# Editing a nanobody against an EthD family reductase

Our target is an EthD family reductase from Spongiibacter, and our binder is a nanobody of 114 residues. The site combines helical surface with neighboring loops, and it mixes charged, polar and hydrophobic side chains. The structures and binding outcomes we will discuss all come from computation, and none is measured.

Here is the target: MIKVSISYFRSDDGCFDHDYYLSTHIPMVKEVLGDVCVRCEIDKGMFGAKSEQQAEVVAAVQLYVTSVDDFNEKFSVAQKAIIRDIKNYTNIMPSMQFSEVVSL

And here is the starting nanobody: DVQLQESGGGLVQAGGSLRLSCAASGSALKDYLVGWWRQAPGKEREFVARIFPTGKIQLADSVKGRFTISIDSAENTLALQMNRLKPEDTAVYYCFAFDLRSYWGQGTQVTVSS

Predicted complex (target, then binder):
């Protein structure tokens, strides 16, 4: 099982519209991926290791996908549209990585 | 890419009004996440107002009911109408735009005297 992790890190000038992300952006991404995306988890940052600390990640999504190649094939077709949609909900550029899920 | 130039800053009495303007060149502002930030001496820069490309407007709580943000697409300018100004509104006001990269103006000084 491959996981695509997409995270938005807190910054002094950053803003994030969680409602648009959840209701519009992520549904668009899931439609693009189709059956390649087997599970999707969307996170809203709460706080750091201590409750008085601000969360370092303000928003994140975990996409569980069939393979790296399957994801890249679907994403490449719509990459420009997905990236251009970022400004509709944030001025934070996301960090992205692939991980192999080795345990539950 | 976009280049941003603020104008309309100055000295105004408390309770007065001022209109800031941000002229953009190189690209149309309607395609950007745009807004205004301000920085008072010795303080961190703070959010004032923004417009998302969707047309959604957000204002900081401290300026709601007093400030209005708008885009004039024909002139390619971003405006901030500031009413019922208070001494705590004194700051350098920065125009910003975002489309995959952040662009900032040079800033314009607003000083509100009591």
């Amino acid at each position: 099982m491959i996981k695509v992790s997409i995270s938005y890190f807190r910054s002094d000038d950053g803003c994030f519209d969680h409602d648009y992300y959840l209701s519009t952006h992520i549904p668009m991404v899931k439609e693009v991926l189709g059956d390649v995306c087997v599970r999707c988890e969307i996170d809203k940052g709460m706080f750091g290791a201590k409750s008085e600390q601000q969360a370092e990640v303000v928003a994140a999504v975990q996409l569980y996908v069939t393979s790296v190649d399957d994801f890249n094939e679907k994403f490449s077709v719509a990459q420009k549209a997905i990236i251009r949609d970022i400004k509709n909900y944030t001025n934070i550029m996301p960090s992205m990585q692939f991980s192999e899920v080795v345990s539950l | 890419d976009v280049q941003l130039q603020e104008s309309g800053g100055g000295l105004v009495q408390a309770g007065g009004s001022l209109r800031l303007s941000c002229a953009a060149s190189g690209s149309a502002l309607k395609d950007y996440l745009v807004g205004w930030w301000r920085q008072a001496p010795g303080k961190e820069r703070e959010f004032v107002a923004r417009i998302f490309p969707t047309g959604k407007i957000q204002l900081a709580d401290s300026v709601k009911g007093r400030f209005t943000i708008s885009i004039d697409s024909a002139e390619n300018t971003l405006a901030l109408q500031m009413n019922r100004l208070k001494p705590e509104d004194t700051a350098v006001y920065y125009c910003f735009a975002f489309d995959l990269r952040s662009y900032w103006g040079q800033g314009t000084q607003v000083t509100v005297s009591s």

We number each chain sequentially, without an antibody numbering scheme. On the target, one stretch of the site runs from Asp12 to Tyr20 and another from Ile83 to Met93. The nanobody meets them with all three CDR loops and a few framework residues. At each step, a script makes one edit to the running best, and we compare the two.

## CDR1 and CDR3 around the target's Asn91

We begin with L33R, in CDR1, where the binder's Leu33 packs against the target's Asn91. Owing to this edit, the predicted complex weakens sharply. No reliable pose emerges, so we have no new contacts to inspect. Possibly a long, charged side chain is hard to accommodate where a compact hydrophobic one sits.

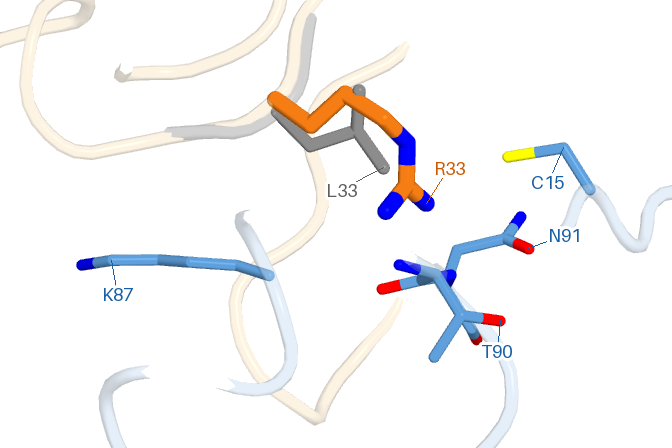
L33R is overlaid on the earlier design's pose, with the old side chain gray, the new one orange, and the target's Cys15, Lys87, Thr90 and Asn91 blue. Here and below, any dashes link polar atoms that lie close in one sampled model; a bond that most other predictions lack is treated as absent in the text.

Next is F98E, in CDR3. The binder's Phe98 lies against the target's Lys87, Asn91 and Met93. The resulting nanobody is predicted to bind far more loosely than the running best, and its placement is uncertain. Glutamate could in principle pair with the lysine, but that apparently cannot make up for losing the ring.

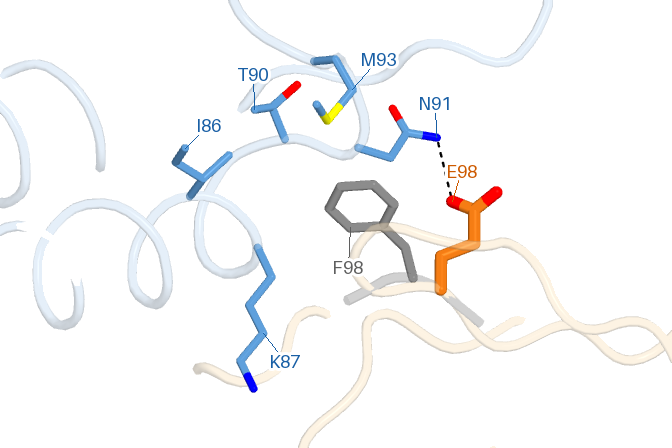
F98E is shown with the target's Lys87, Asn91 and Met93.

F98I replaces the same ring with a branched hydrophobic side chain. Predicted binding deteriorates greatly, again without a dependable pose. Hydrophobicity alone, it seems, is not enough here.

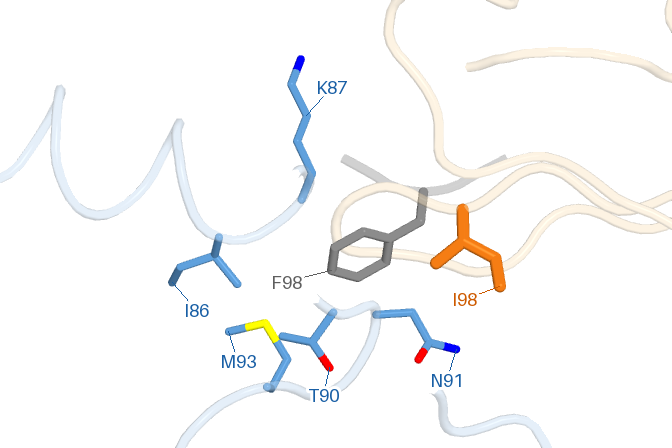
F98I appears beside the target's Ile86, Lys87, Asn91 and Met93.

## Packing in CDR2 and CDR3

Now consider F52L. The binder's Phe52, in CDR2, touches the target's Cys15, Asp17, Asn88 and Tyr89. This mutant is classed as strongly reducing predicted affinity, and it finds no convincing position on the target. The ring spans both stretches of the site, and leucine may be too small to do that.

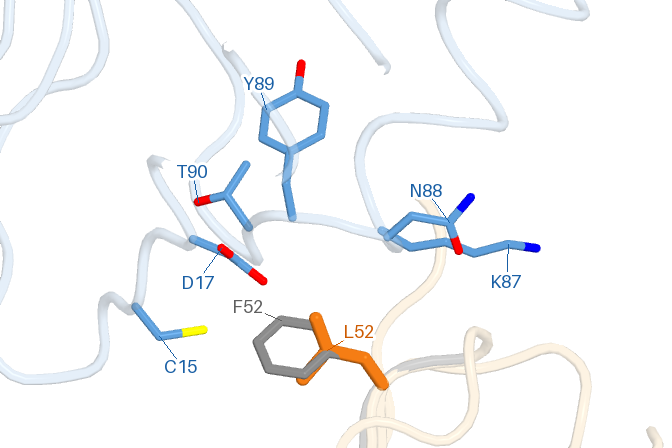
F52L is shown with the target's Cys15, Asp17, Asn88 and Tyr89.

Back in CDR3, L100G removes a side chain that rests on the target's Ile83 and Met93. With this edit, the modelled complex becomes much weaker and has no trustworthy pose. Glycine leaves nothing to cover those hydrophobic residues, and it may also make the loop more flexible.

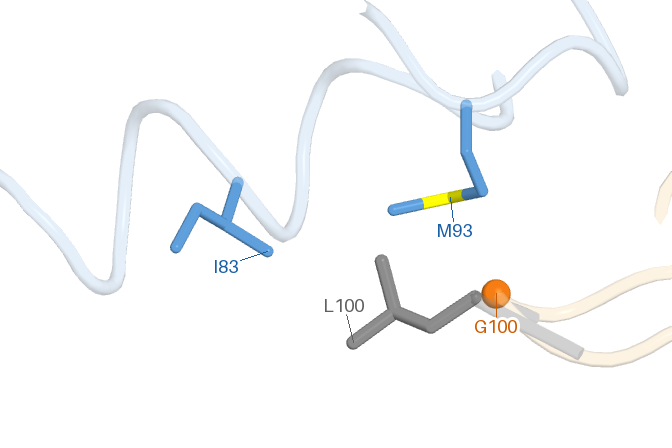
L100G is shown near the target's Ile83 and Met93.

F98V puts valine in place of the binder's ring against the target's Lys87, Asn91 and Met93. We get a far looser predicted binder, whose position is unresolved. Valine is smaller still than isoleucine, so this fits the idea that the position needs a broad side chain.

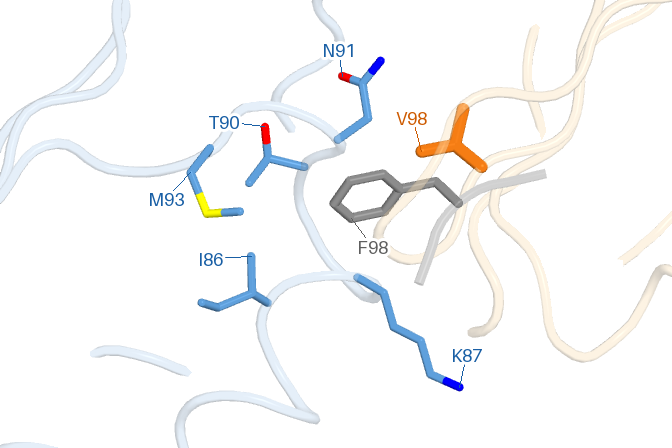
F98V appears with the target's Lys87, Asn91 and Met93.

## CDR2 and the target's Asn88

The next step is P53T. The binder's Pro53 packs against the target's Lys87 and Asn88. Computed binding declines relative to the running best. Threonine still touches Lys87, but exchanges the packing on Asn88 for a hydrogen bond. A polar group gives up water to form such a bond, so it need not be a net gain.

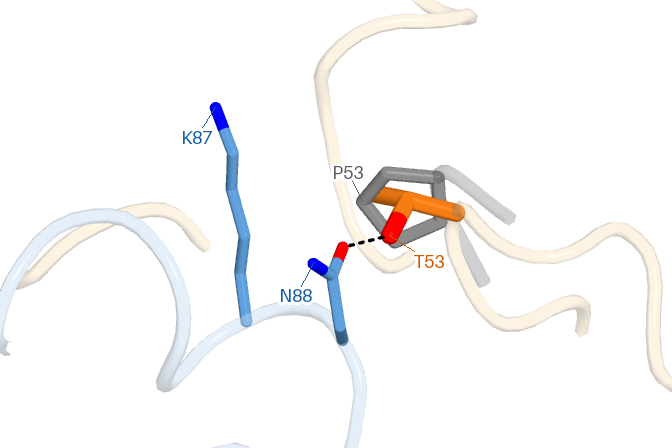
P53T is shown against the target's Lys87 and Asn88.

P53S puts a smaller hydroxyl side chain in place of that proline. This mutant also counts as lowering predicted affinity. Serine makes the same contacts as threonine, including the hydrogen bond to the target's Asn88. Together, the two suggest that proline's snug packing, or its restraint on the loop backbone, is worth more than that bond.

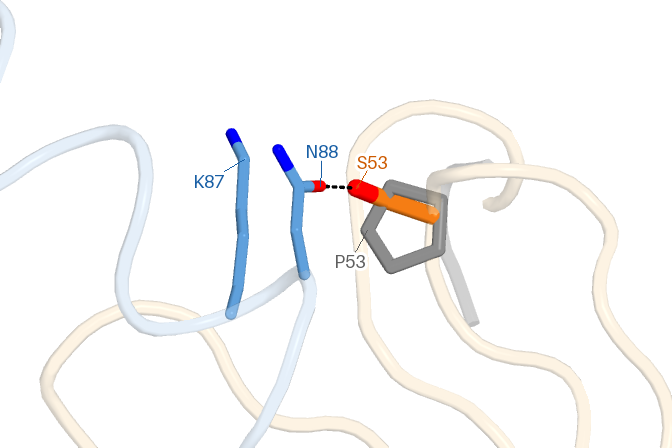
P53S is shown against the target's Lys87 and Asn88.

## The edges of CDR2 and CDR1

Q58N shortens a CDR2 side chain by one carbon. The binder's Gln58 has no consistent contact with the target. Owing to this edit, the predicted complex strengthens, and we carry it forward as the running best. Asn58 makes no consistent contact either, so the contacts do not explain the gain. An indirect effect on the loop is possible.

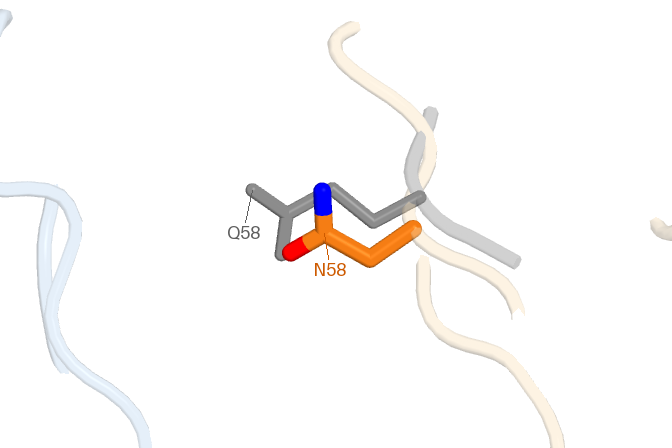
Q58N is shown with no target residue close enough to draw.

Then comes D31N, in CDR1, where the binder's Asp31 has a backbone hydrogen bond with the target's Lys87. The result is predicted to bind more tightly, so the running best now holds both Q58N and D31N. Asn31 only grazes Lys87. Meanwhile, the binder's Phe52 regains its starting contact with the target's Asn88, which was not steady with Q58N alone. Removing the charge may let the loops settle a little differently, though that is an inference.

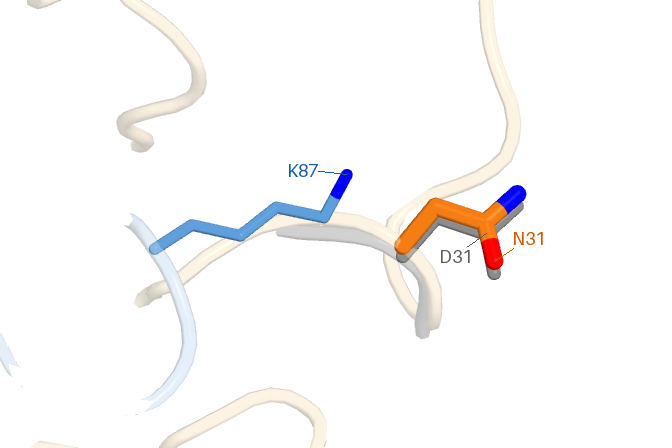
D31N is shown beside the target's Lys87.

## CDR3 against the target's Ile83 and Met93

L100F puts an aromatic ring where the binder's Leu100 touches the target's Ile83 and Met93. Predicted binding falls below that of the running best. Phe100 keeps Met93 but loses Ile83. The larger side chain touches less, which suggests that leucine's shape matters here.

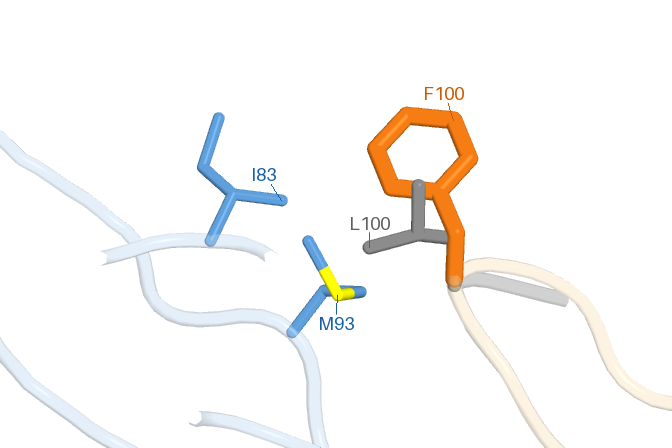
L100F appears with the target's Ile83 and Met93.

L100P replaces the same leucine with proline. We class this mutant as a large loss of predicted affinity. Pro100 reaches only the target's Met93, and next door, the binder's Asp99 loses both its packing and its salt bridge with the target's Lys87. Proline probably reshapes the loop backbone, spreading the disturbance to its neighbor.

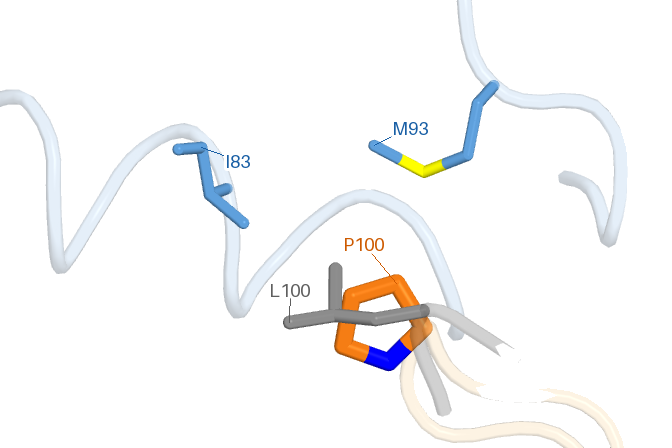
L100P appears with the target's Ile83 and Met93.

## CDR2 against the target's Cys15

We turn to R50F. The binder's Arg50 packs on the target's Cys15. With this edit, the modelled complex weakens greatly, and no reliable pose remains. That one contact hardly explains so large a change. Arginine's flexibility may matter, or its positive charge on a site containing several aspartates.

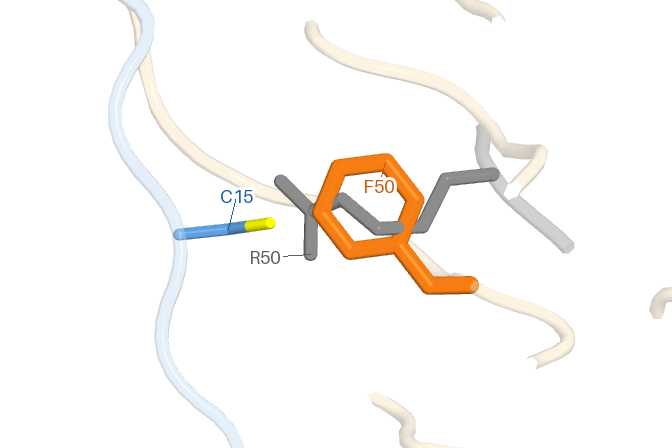
R50F is shown next to the target's Cys15.

F52Y adds a hydroxyl to the binder's Phe52, which in the running best touches the target's Cys15, Asn88 and Tyr89. This nanobody is expected to bind about as tightly as the running best, and we keep phenylalanine. Tyr52 preserves all three contacts and also reaches the target's Asp17, with no evident benefit. Set beside leucine, it suggests that the aromatic ring is what counts.

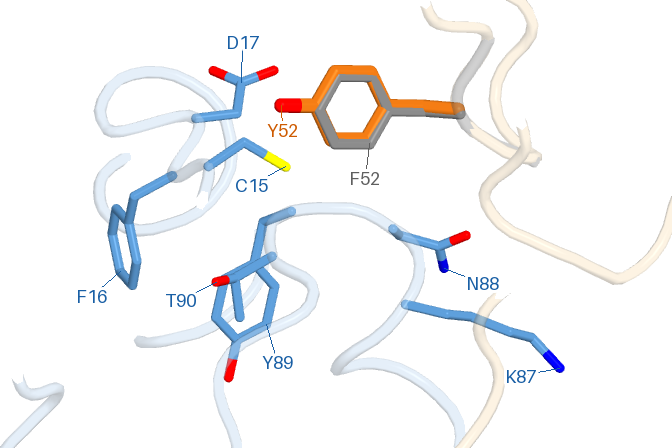
F52Y is shown with the target's Cys15, Asp17, Asn88 and Tyr89.

## The target's surface from Lys87 to Met93

L33Q changes the binder's Leu33, which now packs on the target's Thr90 as well as Asn91. Predicted binding deteriorates. Gln33 trades that packing for hydrogen bonds to the backbone of the target's Lys87 and Thr90. Elsewhere, the binder's Thr54 and Lys56 stop packing on the target's Tyr20 and Asp17, respectively. Perhaps the new bonds shift the nanobody slightly. As with arginine, a longer, polar side chain seems a poorer fit than leucine.

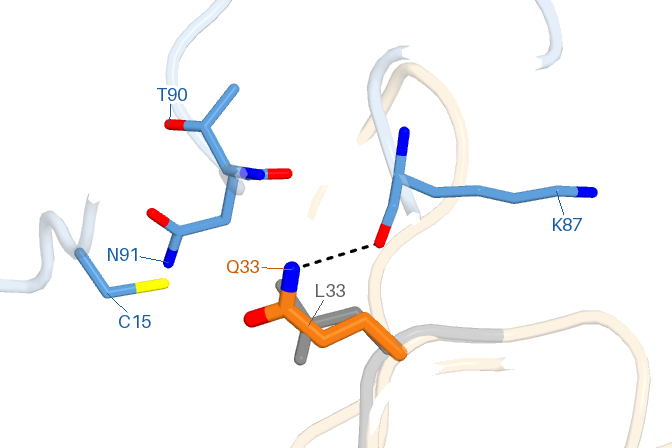
L33Q is shown with the target's Lys87, Thr90 and Asn91.

F98I comes up again, this time alongside Q58N and D31N. Here the binder's Phe98 covers the target's Lys87, Thr90, Asn91 and Met93. The mutant is classed as strongly reducing predicted affinity, with no dependable pose. The two retained edits apparently do not make the ring any more dispensable.

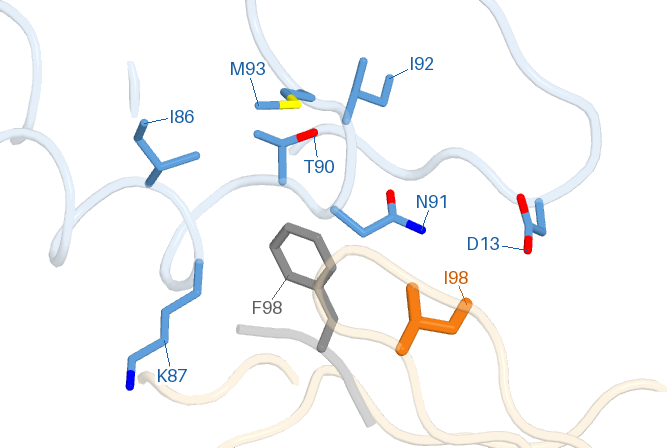
F98I appears with the target's Lys87, Thr90, Asn91 and Met93.

P53T also returns, with the binder's Pro53 still packed on the target's Lys87 and Asn88. Owing to this edit, the predicted complex weakens sharply, a larger drop than before. Threonine again touches Lys87 and hydrogen bonds to Asn88. Those contacts do not explain the larger penalty, but the preference for proline holds in both backgrounds.

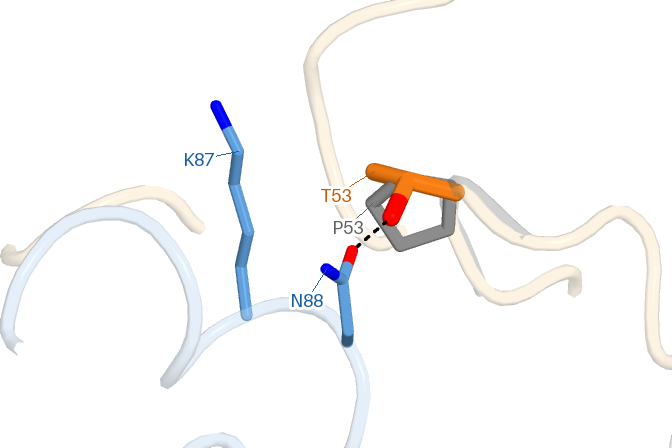
P53T is shown beside the target's Lys87 and Asn88.

F98Q places a neutral amide where the binder's ring meets the target's Lys87, Thr90, Asn91 and Met93. The result is a far looser predicted binder, and its placement is uncertain. Acidic, neutral polar and aliphatic replacements all fare alike, which points to the missing flat ring as the likely cause.

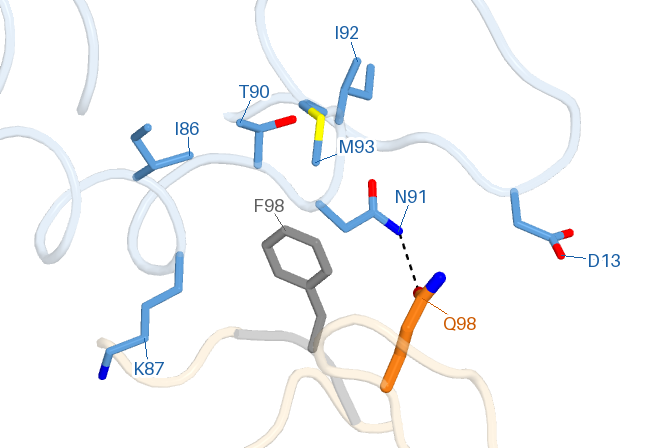
F98Q appears with the target's Lys87, Thr90, Asn91 and Met93.

## The interface as a whole

The overall best design carries Q58N and D31N. It is predicted to bind far better than the starting nanobody, and its interface is modelled with confidence.

Here is its sequence: DVQLQESGGGLVQAGGSLRLSCAASGSALKNYLVGWWRQAPGKEREFVARIFPTGKINLADSVKGRFTISIDSAENTLALQMNRLKPEDTAVYYCFAFDLRSYWGQGTQVTVSS

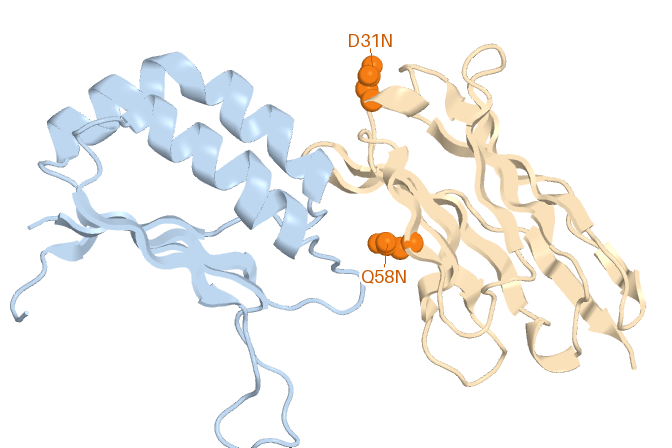
The whole final complex shows the target in pale blue and the binder in pale orange, with side chains that differ from the start as orange spheres.

So what does this target want? The predictions favor two aromatic anchors on the binder. One is Phe98, over the target's Lys87, Thr90, Asn91 and Met93. The other is phenylalanine or tyrosine at position 52, spanning the target's Cys15, Asn88 and Tyr89.

Around them, the predictions favor close packing by the binder's Leu33 on Thr90 and Asn91, its Pro53 on Lys87 and Asn88, and its Leu100 on Ile83 and Met93. They also prefer arginine to phenylalanine at position 50.

The binder's Asp99 and Lys56 form salt bridges to the target's Lys87 and Asp17. Its Thr54 touches Tyr20 and Asn88, and its framework Trp37 and Trp104 touch Asp13. None of these five positions is edited here, so their preferences remain untested.

The predictions argue against removing either aromatic ring, trading packing at binder positions 33 and 53 for hydrogen bonds, or putting glycine, proline or phenylalanine at position 100. They favor keeping that core intact and making small edits at its edges, where asparagine at positions 31 and 58 improves predicted binding while making little or no contact with the target.